User: A glutamate juts from one strand of my target, an anti-sigma factor antagonist, beside the CDR3 loop of a nanobody. How do they fit together?

Target: MTIPAAAPQLTLEIEHQGTTTIVKCHGKLVSGVTDVLYLGVKEHIAGSKRIILDLTDLAYMDSMGLGTLMRLYVSCRASGCTLELIHIGKRIRELLELTNIWSVFATVGEHGIKF

Starting nanobody: QVQLQESGGGLVQAGGSLRLSCAASGSIFSISAAGWYRQAPGKEREFVAGIVYRDRTNYADSVKGRFTISRDNAKNTVYLQMNSLKPEDTAVYYCAVKVSKRKVIGPPSESVLNYWGQGTQVTVSS

Backbone model:
């Protein structure tokens, strides 16, 4: 096994606005980096009524990334915190629809995924 | 408007050391994340080292153990200590920073770093 020339990377920018936490995601949400998202967001659930994942700069997501979104959704719901996705790209929207995960988020964010 | 001034590059023999500096000016916000990238002739620009929230660091595998990124927030300056230099390290080295109040987690990607230096040449002779 050789080390890839460009290992998958995920970077988060986190901003707090009152009880709302905005997490801007940059890069790819794939196997090998999902803990960056999970651990980076999880620590803010207890202090937030609302967490918004801004996917503007998220180029790609695989099934491990989808699983991570579901883990966060469950954790947020258990704590009385809403998890919202905004600026979902076409490729990621298609993945959410194909896997039926879109329907989980559609009620909360049917109007463009609640911020 | 943020301006970056890189220094410390030059010519060095293999096995030698160089320390790059990158000073940021023109902003009331401190550096929230910084990185060093390099580009060798005919190659794509590549990540070398980054420093983010709580001074957590990340390194490309090719430089791990030889290069150390650090910063001095009082001086708004980022450093790259490069030891045990190899001819393969020859490149133009770019400092890049994110200046904001936001926390940055994970390796600082090019899309996160919003101010870039002009680059400094590092040449390692065999």
């Amino acid at each position: 096994m050789t080390i890839p020339a460009a290992a998958p990377q995920l970077t988060l920018e986190i901003e707090h606005q009152g009880t709302t936490t905005i997490v801007k995601c940059h890069g790819k949400l794939v196997s090998g980096v999902t803990d960056v998202l999970y651990l980076g967001v999880k620590e803010h659930i207890a202090g937030s009524k609302r967490i918004i994942l801004d996917l503007t700069d998220l180029a790609y997501m695989d099934s491990m990334g989808l699983g991570t979104l579901m883990r966060l959704y469950v954790s947020c719901r258990a704590s009385g915190c809403t998890l919202e996705l905004i600026h979902i790209g076409k490729r990621i929207r298609e993945l959410l629809e194909l896997t039926n995960i879109w329907s989980v988020f559609a009620t909360v964010g049917e109007h463009g995924i609640k911020f | 408007q943020v301006q970056l001034q890189e220094s410390g590059g030059g010519l060095v023999q293999a096995g030698g050391s160089l320390r790059l500096s990158c000073a940021a000016s023109g902003s009331i916000f401190s550096i929230s994340a910084a990185g060093w990238y390099r580009q060798a002739p005919g190659k794509e620009r590549e990540f070398v080292a980054g420093i983010v929230y709580r001074d957590r660091t990340n390194y490309a595998d090719s430089v791990k153990g030889r290069f150390t990124i650090s910063r001095d927030n009082a001086k708004n300056t980022v450093y790259l200590q490069m030891n045990s230099l190899k001819p393969e390290d020859t490149a133009v080295y770019y400092c890049a920073v994110k200046v904001s109040k936001r926390k940055v987690i994970g390796p600082p990607s090019e899309s996160v770093l919003n101010y870039w230096g002009q680059g400094t040449q590092v040449t390692v002779s065999s």

Reply: All structures and binding outcomes here are computed predictions, not assay measurements. Numbering runs sequentially along each chain, without an antibody scheme.

That glutamate, target E13, forms a salt bridge with binder K98. CDR3 runs along the strand, with binder K103 and I105 pairing backbone to backbone with target I14 and L12. Binder P107 shares a backbone hydrogen bond with target T11, R102 bridges to target E15, and V112 rests on target T11, E13 and H26.

User: What happens to binding when the nanobody carries K103Y and P107G?

Reply: It is predicted to deteriorate. Y103 keeps the pairing with target I14 and adds hydrogen bonds to target H16 and H44. G107 gives up its bond to target T11, though binder S109 now bonds there. The new contacts don't explain the decline, and neither substitution can be blamed alone.

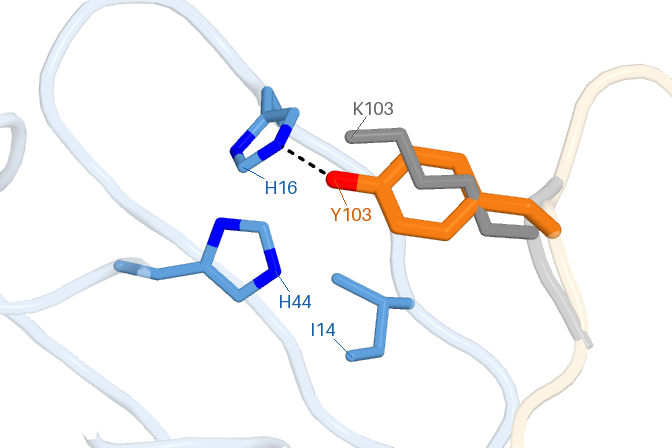
K103Y near target I14, H16 and H44, with the old side chain gray, the new one orange and target residues blue. Throughout, dashed lines are the polar contacts of just the one model drawn; the discussion ignores those that don't recur across predictions.

User: Characterise the effect of I105P.

Reply: Very unfavourable: predicted binding suffers badly, and no reliable pose emerges. I105 pairs with target L12 and leans on I14. Proline lacks a backbone NH, so it probably breaks that pairing.

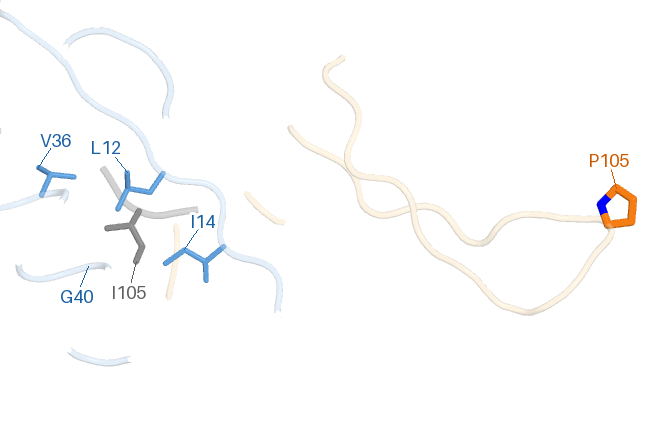
I105P laid onto the baseline's pose, with target L12, I14, V36 and G40.

User: Can I order N58Y without worrying about losing binding?

Reply: Yes, binding is predicted to improve. Neither residue at this CDR2 position holds a steady target contact. Binder R102 now lies against target I14, but any benefit appears indirect. This mutant becomes the baseline.

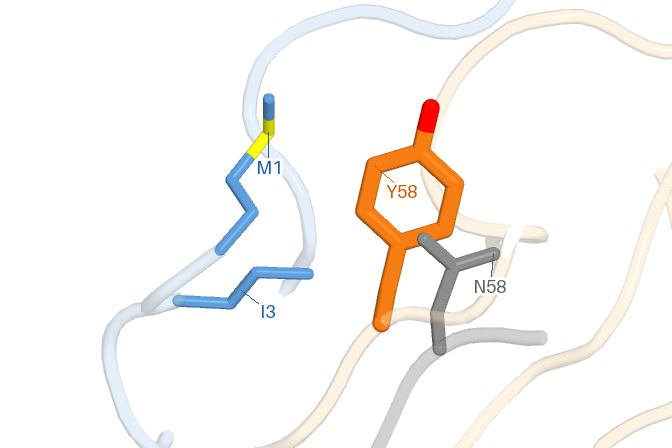
N58Y with target M1 and I3.

User: What does P107L do to binding?

Reply: Predicted binding stays about level. Leucine keeps the backbone bond to target T11 and adds contact with target I3 and Q9, to no evident benefit. The baseline keeps proline.

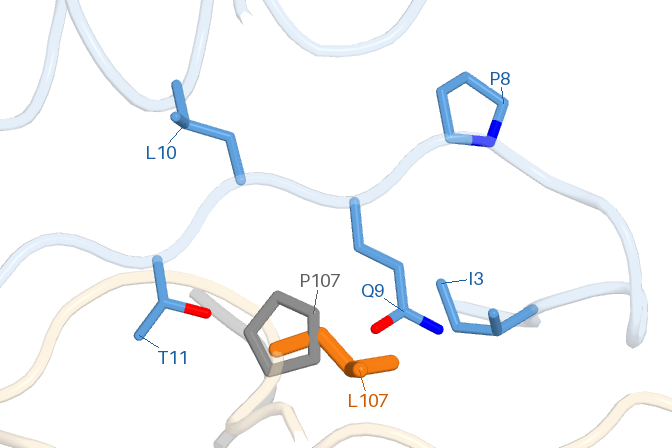
P107L with target I3 and P8 through T11.

User: How would you characterise I105T with P108L?

Reply: Strongly unfavourable in the prediction, with a shifted pose. The baseline's I105 nestles against target L12, I14 and G40, whereas threonine keeps only the pairing and contact with L12. Position 108 just grazes the target either way. Lost hydrophobic packing is a plausible cause, though the substitutions aren't separated.

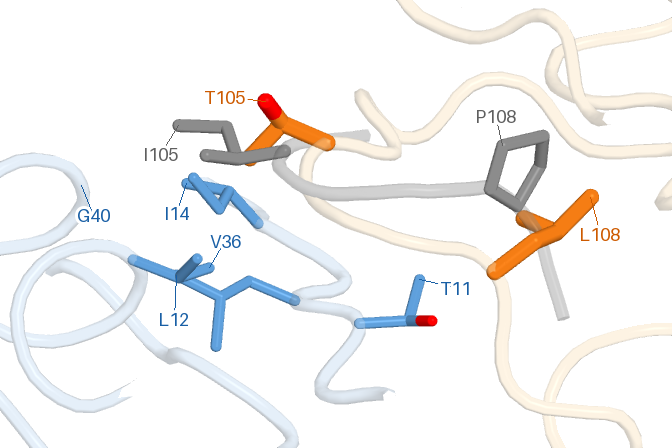
I105T and P108L with target T11, L12, I14, V36 and G40.

User: Is P107Y safe to order?

Reply: Yes, binding is expected to hold roughly steady. Tyrosine keeps the T11 bond, reaches target I3 and adds hydrogen bonds to target Q9 and the L10 backbone, while binder R102 leaves target I14. With no net gain, the baseline stands.

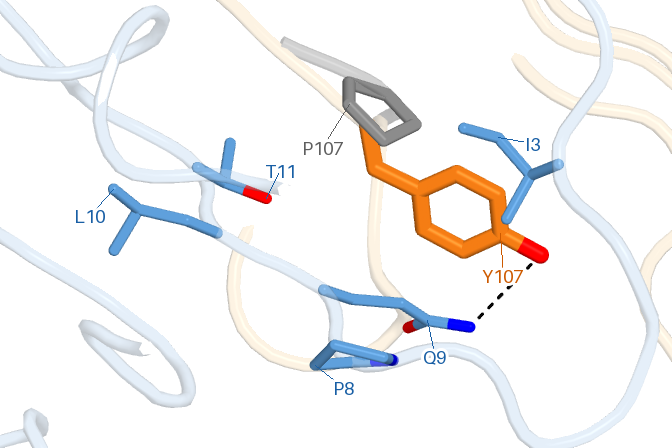
P107Y with target I3 and P8 through T11.

User: What happens with Y53R?

Reply: Predicted binding deteriorates sharply, and the pose moves. Y53, in CDR2, only brushes target E43. Arginine could in principle pair with that glutamate, but makes no steady contact. So light an original contact hardly explains the loss.

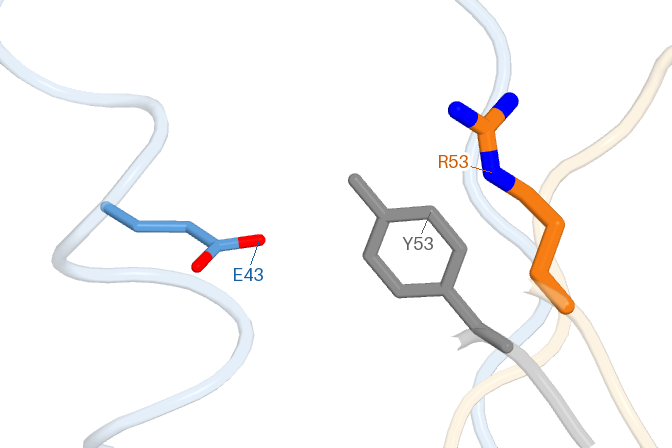
Y53R with target E43.

User: Characterise Y53L together with G106Q.

Reply: Very unfavourable: the prediction finds no dependable binding pose. Besides removing the tyrosine near target E43, this adds a side chain where G106 skims target L10, T11 and V36. Crowding is possible, but either substitution could be responsible.

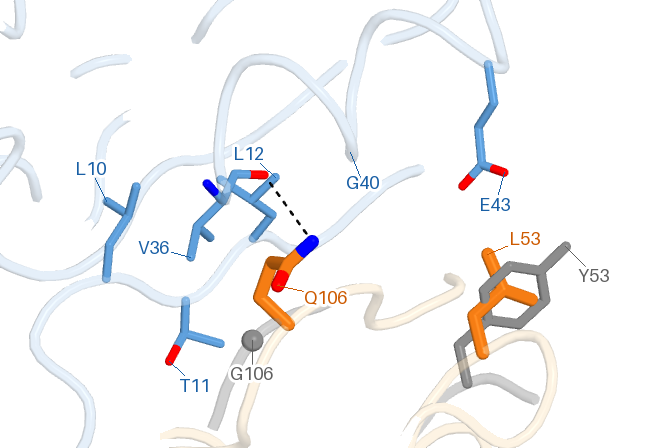
G106Q and Y53L with target L10, T11, L12, V36, G40 and E43.

User: Can I order Y53M without losing binding?

Reply: No, predicted binding drops. Methionine finds no steady partner, and binder R102 loses target I14, although binder D61 and K64 reach target P4 and T2. Since every replacement of Y53 fares worse, its ring may help support the binding loops.

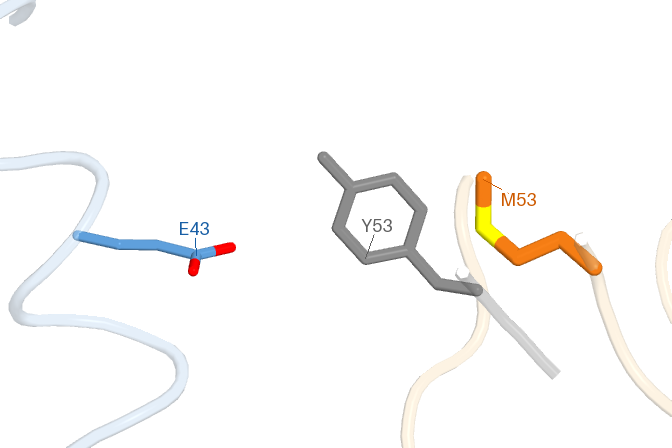
Y53M with target E43.

User: What becomes of binding with S111W?

Reply: It is predicted to deteriorate severely, with no credible pose. S111, in CDR3, hydrogen-bonds to target H26. Tryptophan removes that hydroxyl and is probably too large for the space.

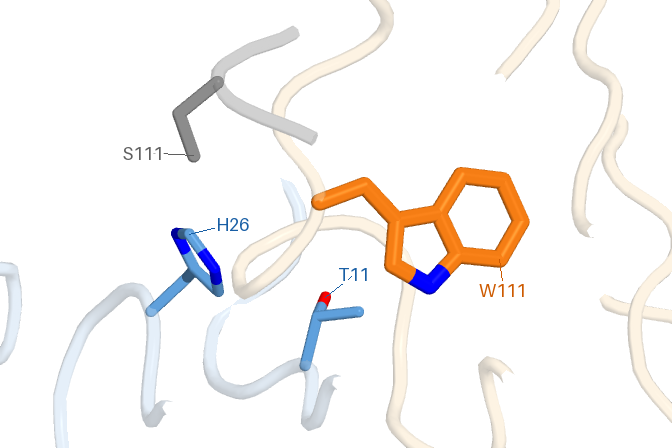
S111W laid onto the baseline's pose, with target T11 and H26.

User: What is the effect of K98T plus S111L?

Reply: Unfavourable: modelled binding suffers. Threonine scarcely reaches target E13, so the salt bridge goes, and leucine trades the hydrogen bond to target H26 for nonpolar contact. Either lost polar interaction could account for it.

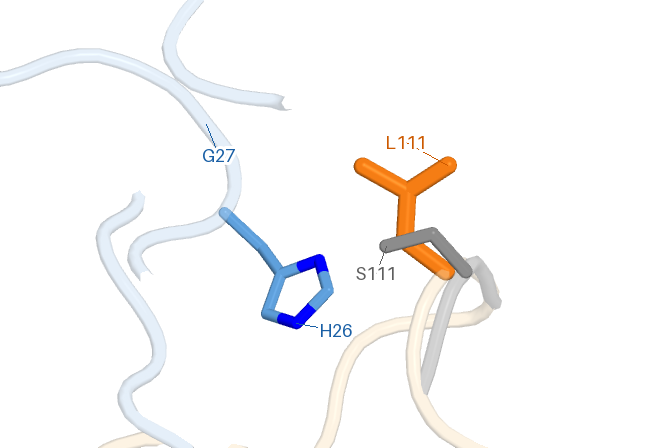
S111L with target H26 and G27.

User: Can I order R102Q without worry?

Reply: No, binding is expected to drop. The baseline's R102 lies across target E13, I14 and E15 and bridges to both glutamates, though it sits near the like charge of target K24. Glutamine stays against E13 and I14 but offers E15 only a hydrogen bond. It may keep the cost of burying a long polar side chain without the charge reward.

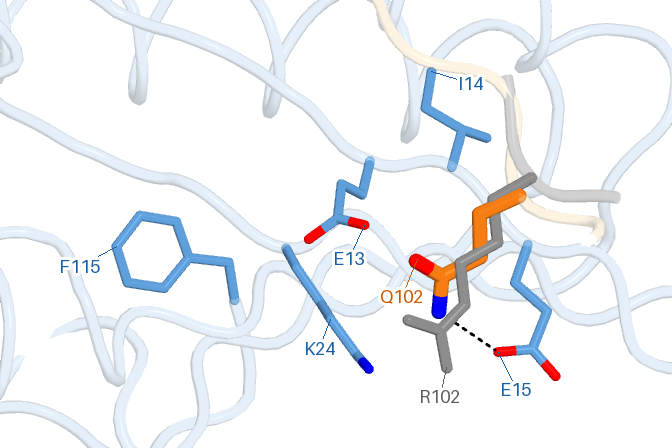
R102Q with target E13, I14, E15, K24 and F115.

User: What happens when the binder carries R102W and G106N?

Reply: Predicted binding falls steeply, and the pose shifts. Tryptophan spreads over target E13 through E15, I22 and K24 without salt bridges. Asparagine bonds to the backbone of target L10 and L12. Binder R56 and K101 gain salt bridges to target E43 and E15, while V112 loses E13. Added bulk at either position may push the loop out of place.

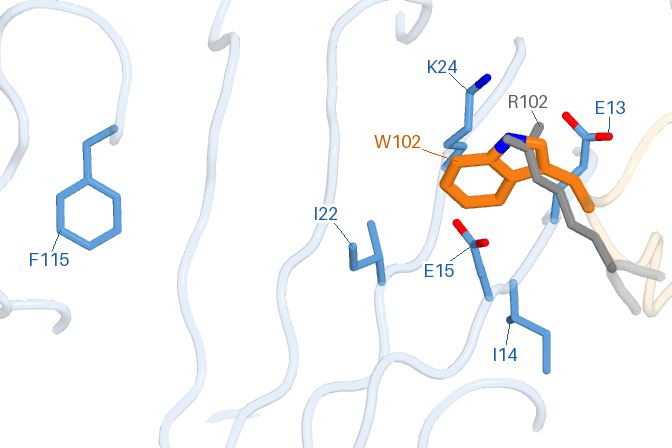
R102W with target E13, I14, E15, I22, K24 and F115.

User: Characterise P107W.

Reply: Strongly unfavourable, with no trustworthy pose predicted. Proline, leucine and tyrosine all keep the backbone bond to target T11, so tryptophan's broader double ring may exceed the available room.

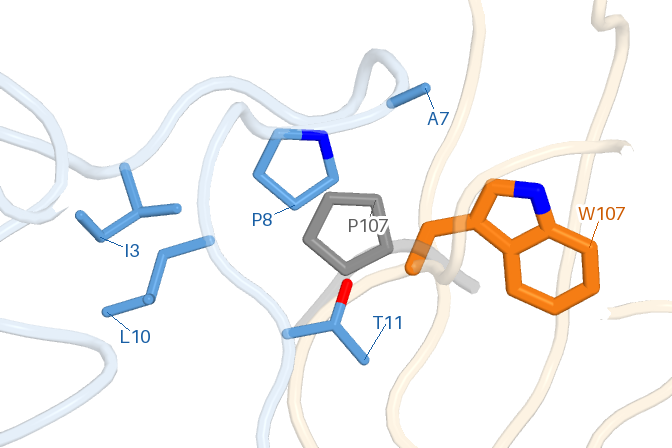
P107W with target I3, A7, P8, L10 and T11.

User: Can I order P107G with P108R?

Reply: No, predicted binding drops heavily, and no convincing pose remains. P107 bonds to target T11, which P108 only grazes. Removing both prolines may loosen the loop, or arginine may fit poorly; this mutant can't distinguish the two.

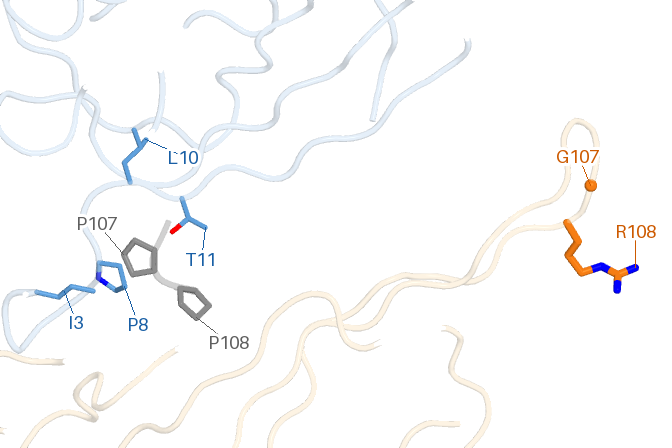
P107G and P108R laid onto the baseline's pose, with target I3, P8, L10 and T11.

User: What does R102S do to binding?

Reply: It is predicted to improve. Serine gives up both salt bridges and only skims target E13 through E15, so those bridges are evidently dispensable. A small residue may avoid both repulsion from target K24 and the cost of accommodating a long side chain, which glutamine would still pay. This mutant is the new baseline.

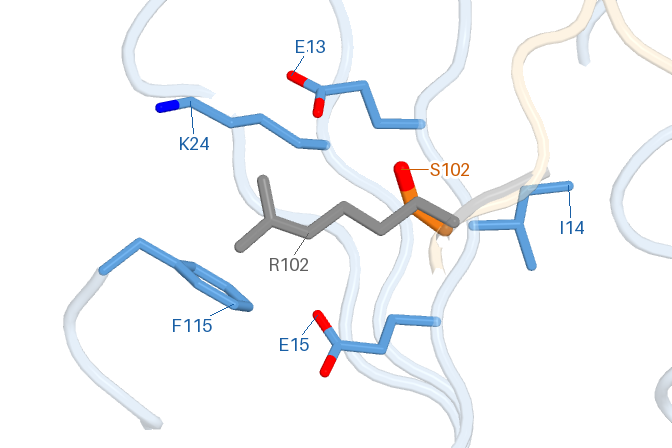
R102S with target E13, I14, E15, K24 and F115.

User: How would you characterise P107G with S109L?

Reply: Favourable: predicted binding improves, with a shift in pose. S109 hardly reaches target H26, whereas leucine settles against target P8 through T11 and H26 and makes a backbone bond to T11. G107 keeps its own T11 bond but loses target I3.

Elsewhere, binder F47 moves from target I3 to P8, R54 bridges to target E43, and K103 bonds to target H16, while S111 loses its H26 bond. Leucine's packing is an appealing explanation, but it isn't isolated from the glycine. Both substitutions join the baseline.

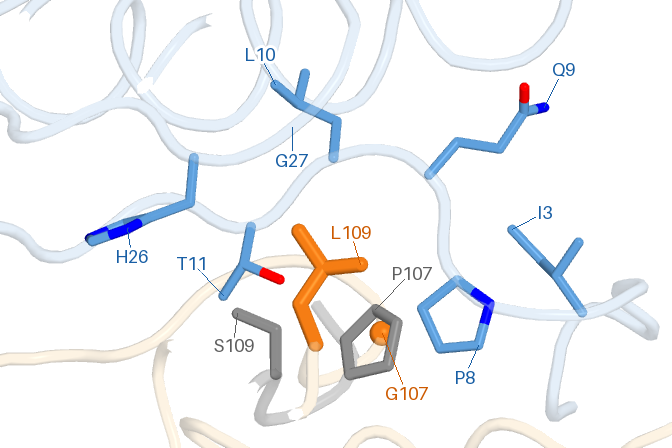
S109L and P107G with target I3, P8 through T11, H26 and G27.

User: Can I order G106Q with L109F without losing binding?

Reply: No, predicted binding drops drastically, leaving no reliable pose. Glutamine may crowd target L10, T11 and V36, and phenylalanine may not fit leucine's niche by target P8 and H26. Every mutant replacing G106 fares far worse, but each carries a second substitution.

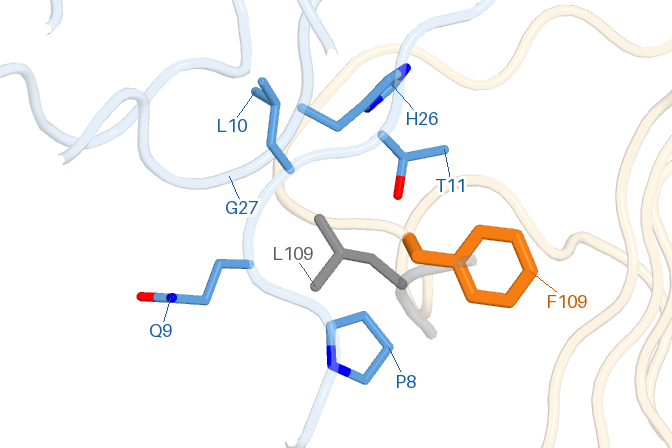
L109F laid onto the baseline's pose, with target P8 through T11, H26 and G27.

User: Which design comes out best overall?

Reply: The one carrying N58Y, R102S, P107G and S109L. It is predicted to bind far better than the starting nanobody, with a confidently modelled interface.

Final nanobody: QVQLQESGGGLVQAGGSLRLSCAASGSIFSISAAGWYRQAPGKEREFVAGIVYRDRTYYADSVKGRFTISRDNAKNTVYLQMNSLKPEDTAVYYCAVKVSKSKVIGGPLESVLNYWGQGTQVTVSS

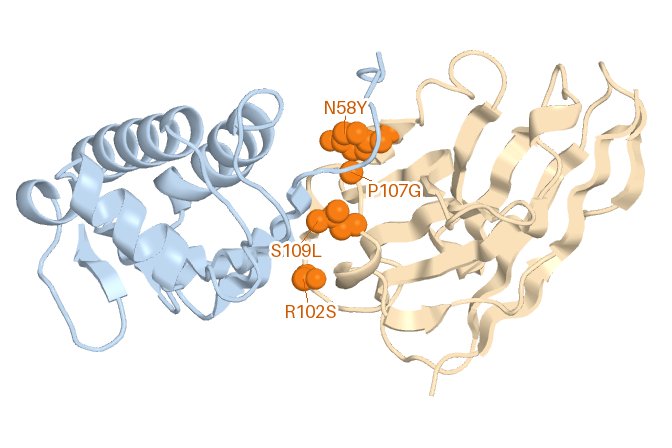
The final complex, with the target pale blue, the binder pale orange and side chains that differ from the start as orange spheres.

User: So what does this target want from a binder?

Reply: The predictions favour a CDR3 that pairs with the target's strand, through backbone bonds from binder K103 to I14, I105 to L12, and G107 and L109 to T11. They favour aliphatic side chains alongside: I105 against target L12, I14 and G40, L109 between target P8 and H26, and V112 over target T11, E13 and H26. Around these, the best design has binder K98 and R54 opposite target E13 and E43, and F47 on target P8.

They also favour small serine at binder 102 and tyrosine at 53 and 58, despite little direct contact. Glycine looks safest at 106, while glycine at 107 is favoured only alongside L109. They disfavour proline at 105 and tryptophan at 107 or 111 and, less certainly, shrinking I105 or putting large rings at 102 or 109. Extra contacts alone are no guide to better predicted binding.